User: What surface does this nanobody cover on its target, a putative lipoprotein from Leptonema?

Target: MARILVLAILTLLFTACHDPVEQKCLKICDKVVQCAASDQGAELQTRVRISCMDGCTIHQADILECYNENMECETLGKCMFNAIMSQY

Starting nanobody: QVQLQESGGGLVQAGGSLRLTCALSERIDGIFNMGWFRQPPGKEREFVASLWLLFNIEHYTDSVKGRFTISRDNAENTLYLQMNSLKTEDTAVYYCAANLRFSVFRAENVDYWGQGTQVTVSS

Co-folded model of the target and the binder:
């Protein structure tokens, strides 16, 4: 009883700490880095990933309107641009 | 059709400053990277600086860090390169570049080039 309850609580804590928005954005931004910065050093790739995560977490609903995990890089770029960079 | 027009080149003494300007013929929502390349006399075209519009990231080649600043005026569709503390090795033809493709920013992936502006730094 107590051991099963403790395991169930730990499982719930892991799932409660799991942010669906963050998890989706991590996958999207991994592909963004692959498309746009794959030949760059780790510092620039990290800066791209961080900036992508910031924009993706704010604009995820708009990104998910066009995002498909099988997208080509050009289509992904248009999707990200339209969702994040309307003022440019 | 996007066209790039460069200006601001010229002759300047070492230690001086120049500001290069790149005017785009129209507002483009799909530009992912803008930047500057240069071709020194007798050498291949080389990367200088880029502005990653989607992420607002500035990136510079090591030899110009701390001396050159890339920037954009959103209202004017204009890219700038502020060049301070100029050295004779900065002498080159400077090219404005824009990439509409979501790809690595290299010369072979540039979609639009300017015609180039000469910068000559005398000792």
């Amino acid at each position: 009883m107590a051991r099963i309850l403790v395991l169930a609580i730990l499982t719930l804590l892991f799932t409660a700490c799991h942010d669906p928005v963050e998890q989706k954005c991590l996958k999207i931004c991994d592909k963004v880095v692959q498309c746009a910065a794959s030949d760059q050093g780790a510092e620039l790739q990290t800066r791209v990933r961080i900036s992508c995560m910031d924009g993706c977490t704010i604009h995820q609903a708009d990104i998910l309107e066009c995002y498909n995990e099988n997208m080509e890089c050009e289509t992904l770029g248009k999707c990200m641009f339209n969702a994040i960079m309307s003022q440019y | 059709q996007v066209q790039l027009q460069e200006s601001g080149g010229g002759l300047v003494q070492a230690g001086g400053s120049l500001r290069l300007t790149c005017a785009l013929s129209e507002r483009i929502d799909g530009i992912f990277n803008m930047g500057w390349f240069r071709q020194p006399p007798g050498k291949e075209r080389e990367f200088v600086a880029s502005l990653w519009l989607l992420f607002n990231i500035e990136h510079y080649t090591d030899s110009v860090k701390g001396r050159f600043t890339i920037s954009r005026d959103n209202a004017e569709n204009t890219l700038y390169l502020q060049m301070n503390s100029l050295k004779t090795e900065d002498t080159a033809v400077y090219y404005c570049a824009a990439n509409l493709r979501f790809s690595v920013f290299r010369a072979e992936n540039v979609d639009y080039w300017g015609q180039g502006t000469q910068v000559t730094v005398s000792s």

Reply: It covers a mostly helical, largely hydrophobic patch that includes the target's V32, A36, V48, M80, F81 and I84, with charged R47 and D39 alongside. Numbering runs sequentially along each chain, without an antibody scheme. All structures and binding effects here are model predictions, so experiments might show something different.

User: The first trial is L54M+F102L. The binder's L54, in CDR2, rests on the target's M80, I84 and M85, while F102, in CDR3, meets V32, C35, A36, C73, L76 and G77. Is this likely to hurt the interaction?

Reply: No, it is predicted to help, and both mutations enter the working design. M54 keeps M80 and I84, and L102 keeps everything but C73. The binder's V104 leaves A37 but gains a backbone hydrogen bond with C35, and its F55 gains one to S51. A smaller hydrophobe at 102 may let CDR3 settle closer, though flexible methionine could also contribute.

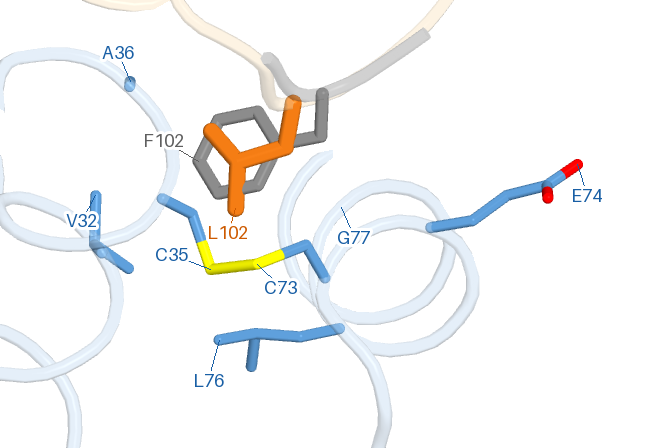
F102L is shown with the old side chain gray, the new one orange, and target residues including V32, C35, A36 and L76 blue. Each close-up shows one of several predicted models, with close polar atoms joined by dashes; the text counts only contacts that most of the models share.

User: The binder's E58 has a backbone hydrogen bond to the target's R47, and S103 grazes C35 and A36. Gain, loss or no change from E58T+S103G?

Reply: A large predicted loss, with no reliable placement on the target. Threonine removes a negative charge near R47, and glycine may loosen CDR3, but neither can be singled out.

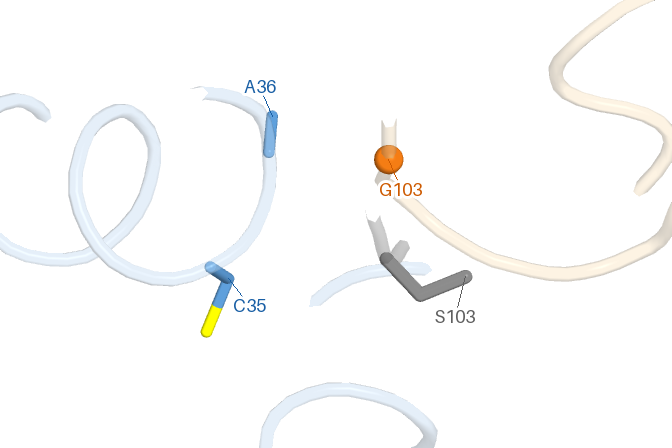
S103G is shown beside the target's C35 and A36.

User: Does W52F+S103G sacrifice binding strength? W52, in CDR2, lies against the target's A36, A37 and V48, and S103 skims C35 and A36.

Reply: No, predicted strength is roughly preserved, and the working design stays as it is. F52 holds A36 and V48 but not A37, while G103 remains a glancing contact. The binder's V104 trades D39 for A37 and Q40, and F55 loses its bond to S51. A smaller ring seems sufficient here. Glycine's acceptance also casts suspicion on E58T in the previous trial.

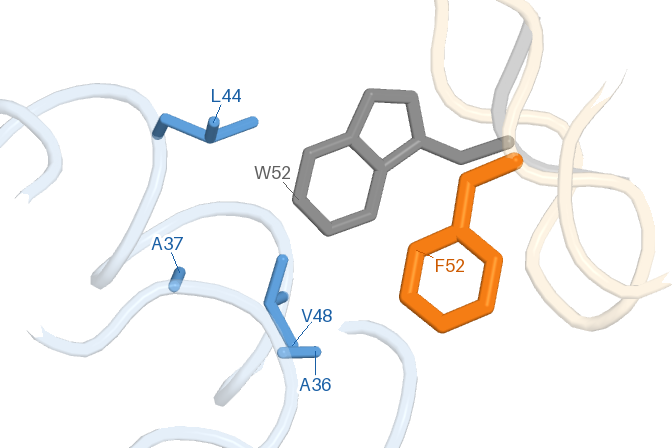
W52F is shown with the target's A36, A37, L44 and V48.

User: With L102E+S103N, is binding tightened or loosened? L102 sits among the target's V32, C35, A36, L76 and G77, with S103 at the margin by C35 and A36.

Reply: Greatly loosened, by the look of the prediction, which finds no convincing binding mode. Burying glutamate's charge among nonpolar residues is probably costly, though asparagine may add to the damage.

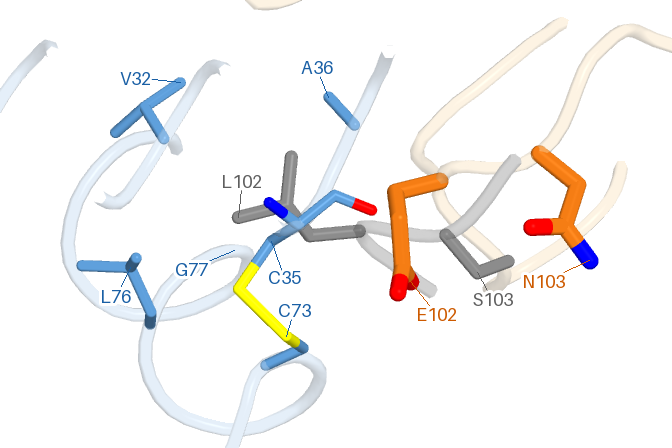
L102E+S103N is shown with the target's V32, C35, A36, C73, L76 and G77.

User: Next is L53W+L102V. The binder's L53, in CDR2, has no consistent target contact, and L102 occupies that same nonpolar site. What happens to binding?

Reply: Predicted binding decreases sharply, and the complex has no dependable arrangement. Valine is hydrophobic but shorter and branched near the backbone, so it may underfill the site. Bulky tryptophan could also distort CDR2 without touching the target.

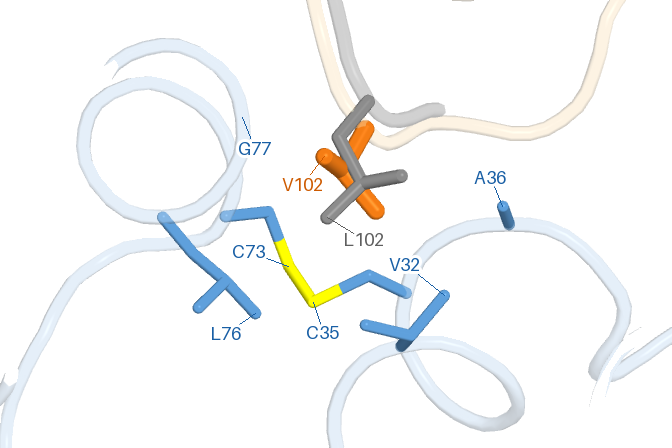
L102V is shown among the target's V32, C35, A36, C73, L76 and G77.

User: In CDR1, D29 brushes the target's F81, and F32 lies on G77 and F81. Is D29S+F32I likely to hurt?

Reply: Yes, it likely hurts a great deal. S29 makes no lasting contact, and I32 keeps F81 but loses G77. A flat ring may suit the surface that the target's glycine leaves exposed, although the loss of aspartate could matter too.

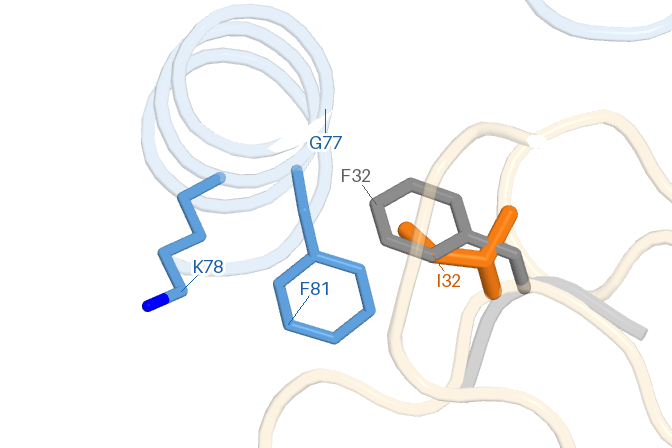
F32I is shown with the target's G77, K78 and F81.

User: The binder's F55 nestles against V32, V48, S51 and C52, with a backbone hydrogen bond to S51. Its V104 bonds backbone to backbone with C35 and leans on D39. Gain, loss or no change from F55N+V104L?

Reply: A heavy loss is predicted, and no trustworthy pose emerges. Small, polar asparagine probably cannot replace a ring on this mostly nonpolar surface. Leucine might also disturb the backbone pairing with C35.

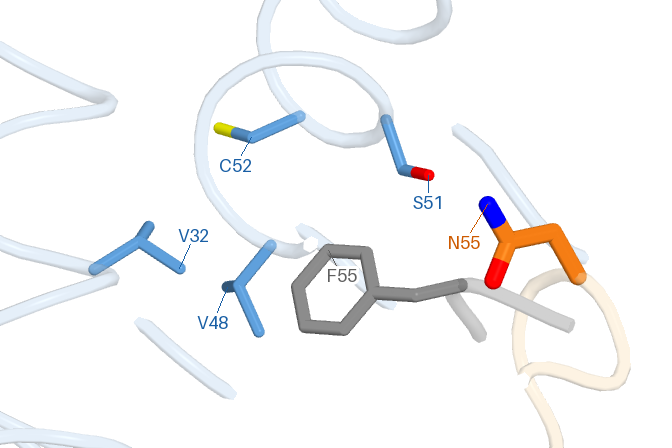
F55N, laid onto the earlier design's pose, is shown with the target's V32, V48, S51 and C52.

User: Does L102T+F105S sacrifice strength? L102 fills its site between the target's V32 and L76, while F105, also in CDR3, only just reaches A36.

Reply: Yes, much of the predicted strength is sacrificed, leaving the binder's position uncertain. Threonine combines valine's short shape with a polar hydroxyl, plausibly a poor match here. F105 might also support the loop despite its slight contact.

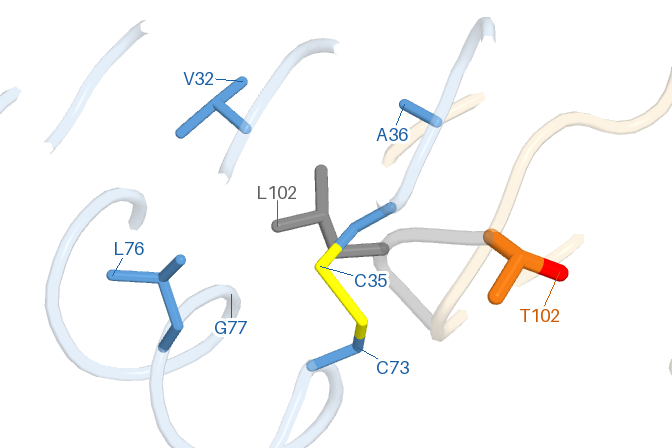
L102T, laid onto the earlier design's pose, is shown with the target's V32, C35, A36, C73, L76 and G77.

User: In the working design, I31 of CDR1 skims the target's F81, and R106 of CDR3 skims D39. Does I31Y+R106M tighten or loosen binding?

Reply: It loosens it considerably in the model. Y31 still only brushes F81, and M106 has no stable contact. The binder's W52 also loses A37, and F55 its bond to S51. Removing the positive charge near D39, which forms a salt bridge in the starting design, may contribute.

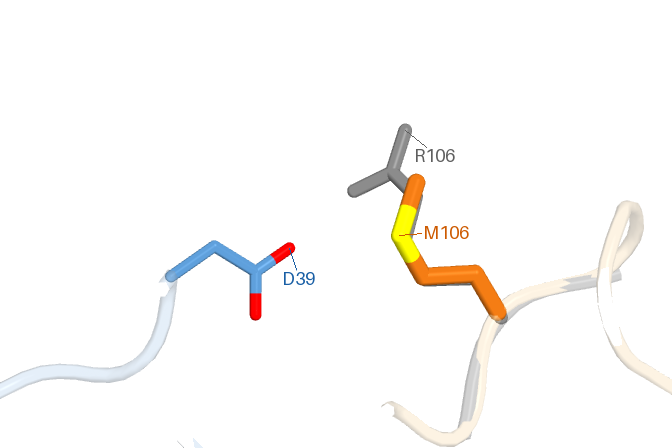
R106M is shown with the target's D39.

User: In CDR2, M54 covers the target's M80 and I84, and I57 rests on R47 and V48. What happens with M54A+I57P?

Reply: Expected binding falls steeply, with no credible docked structure. Alanine probably leaves a hydrophobic patch uncovered, while proline constrains the backbone just before E58, which bonds to R47. Either could be responsible.

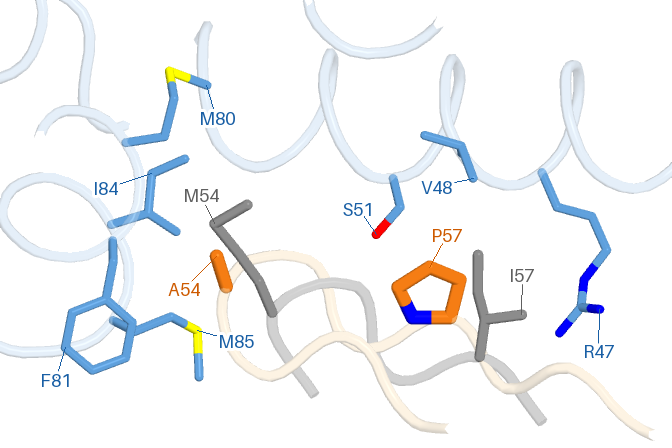
M54A+I57P is shown with target residues including R47, V48, M80 and I84.

User: Would F55Y+S103Y hurt the interaction? F55 sits against the target's V32, V48, S51 and C52, and S103 lightly meets C35 and A36.

Reply: Yes, it likely hurts badly, and the model cannot settle on a pose. At 55 the added hydroxyl may lack room or a hydrogen-bond partner, while at 103 a large ring may crowd the target's helix.

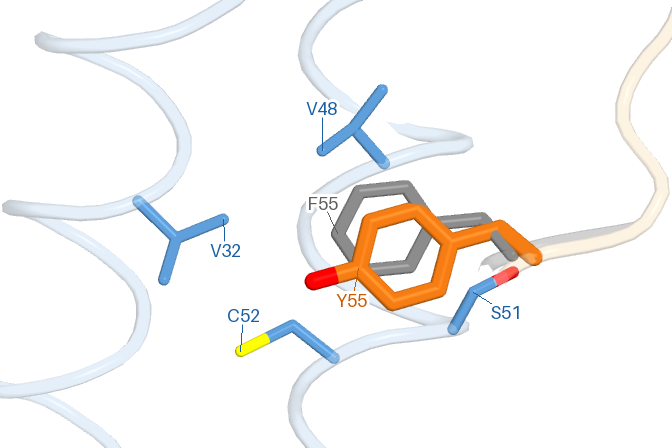
F55Y is shown with the target's V32, V48, S51 and C52.

User: S103 has only that light contact, and R106 is marginal against the target's D39. Gain, loss or no change from S103T+R106Y?

Reply: A large computed loss. T103 stays peripheral, and Y106 both hydrogen bonds to D39 and rests against it. However, the binder's V104 loses its backbone bond with C35 and its contact with D39. The new bond may come at the cost of how CDR3 sits.

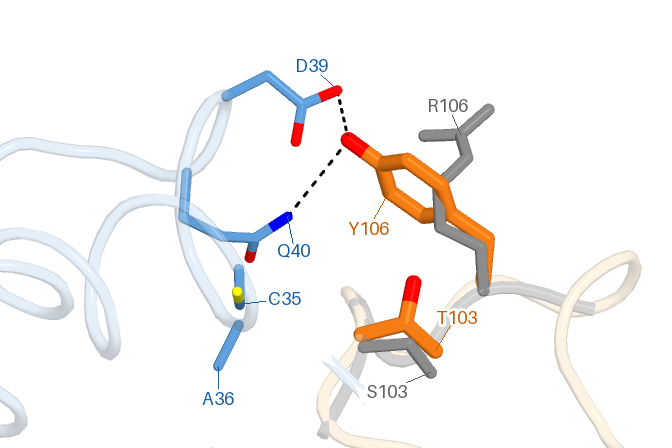
S103T+R106Y is shown with the target's C35, A36, D39 and Q40.

User: Does F105P+R106N sacrifice strength? These binder residues hardly reach the target's A36 and D39, respectively.

Reply: Yes, predicted strength drops severely, and no pose is well supported. Such faint contacts do not explain that. Proline may reshape CDR3, and asparagine, like methionine and tyrosine before it, removes the charge near D39.

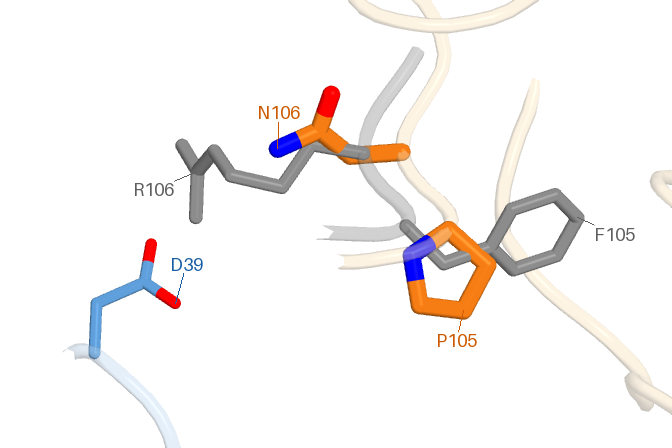
F105P+R106N is shown with the target's D39.

User: With F55Y+I57M, is binding tightened or loosened? F55 occupies its site by the target's V48 and C52, and I57 adjoins it on R47 and V48.

Reply: Much loosened, going by the model, again without a reliable placement. Tyrosine at 55 now fares poorly with different partners, suggesting that this site disfavors polar groups, as F55N hints. Methionine's own effect remains unknown.

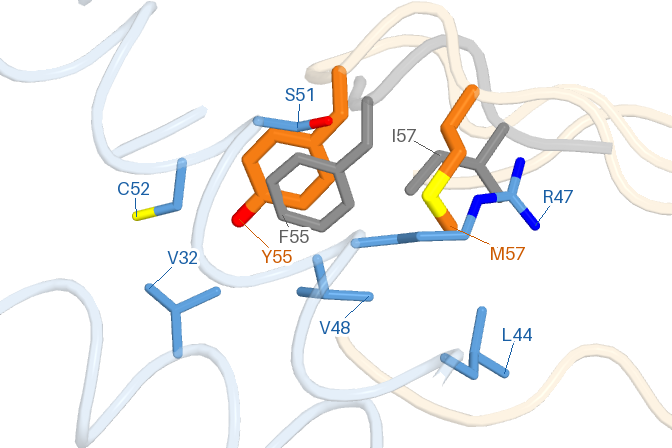
F55Y+I57M is shown with target residues including V32, R47, V48 and C52.

User: Now W52F+V104T. W52 contacts the target's A36, A37 and V48, while V104 pairs with the backbone of C35 and touches D39. What happens to binding?

Reply: Predicted binding increases, and both mutations join the working design. F52 keeps A36 and V48. T104 retains the C35 bond and D39 contact and picks up A37, which position 52 gives up. The binder's F55 loses V32 and its bond to S51. Threonine preserves valine's branched shape while adding a hydroxyl, which may suit this polar loop. W52F is about neutral alongside S103G, so V104T is the likelier contributor, though it is never tried alone.

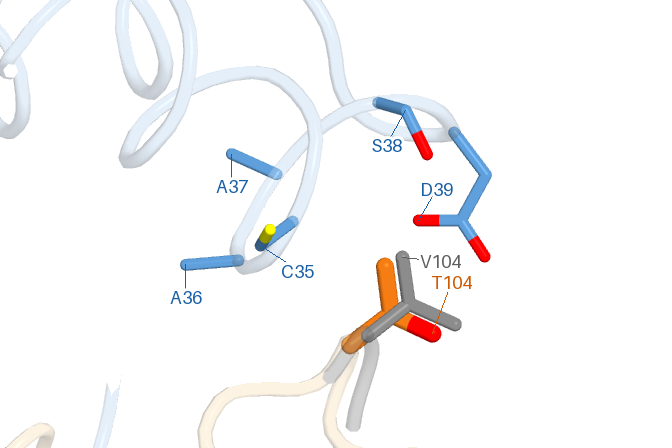
V104T is shown with the target's C35, A36, A37, S38 and D39.

User: On that working design, is D29S+S103G likely to hurt? D29 grazes the target's F81, and S103 grazes C35 and A36.

Reply: Yes, it likely hurts substantially, so neither mutation is kept. S29 has no persistent contact, and G103 still skims the same residues. The contacts offer little explanation. With S103G tolerated alongside W52F and D29S appearing in another large loss, aspartate may help shape CDR1.

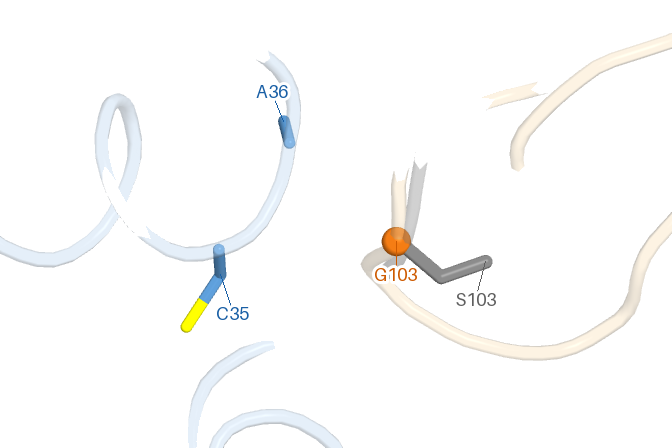
S103G is shown next to the target's C35 and A36.

User: Which design is best overall?

Reply: The one carrying W52F+L54M+F102L+V104T. It is predicted to bind far better than the start, with moderate confidence in its interface: QVQLQESGGGLVQAGGSLRLTCALSERIDGIFNMGWFRQPPGKEREFVASLFLMFNIEHYTDSVKGRFTISRDNAENTLYLQMNSLKTEDTAVYYCAANLRLSTFRAENVDYWGQGTQVTVSS

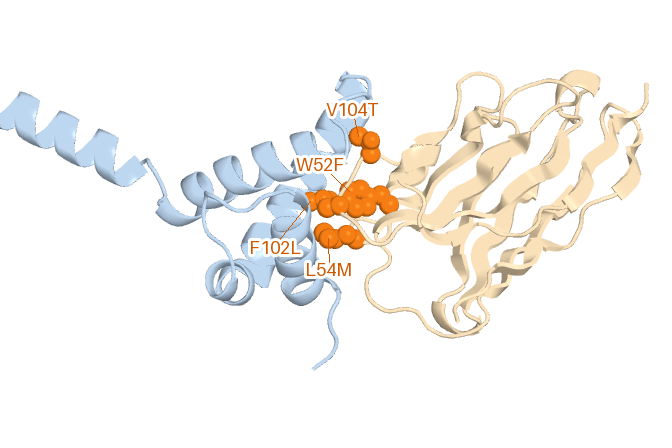
The whole final complex is shown with the target pale blue, the binder pale orange, and side chains that differ from the start as orange spheres.

User: What does this target want from a binder?

Reply: The predictions favor well-fitted hydrophobic side chains on its helices. On the binder, that means leucine at 102 against V32, A36 and L76, methionine at 54 over M80 and I84, and isoleucine at 57 on R47 and V48. Phenylalanine suits 55 against V48 and C52, 52 against A36 and V48, and 32 over G77 and F81.

Around these, they favor polar partners: T104 bonding to the backbone of C35, R106 forming a salt bridge with D39, E58 with its backbone bond to R47, and H59 hydrogen bonding to Q40.

Since mutations come in pairs, individual blame is tentative. Still, the predictions argue against polar groups at 55, short or charged residues at 102, prolines at 57 or 105, and removing the charge at 29 or 106, however slight its contact looks.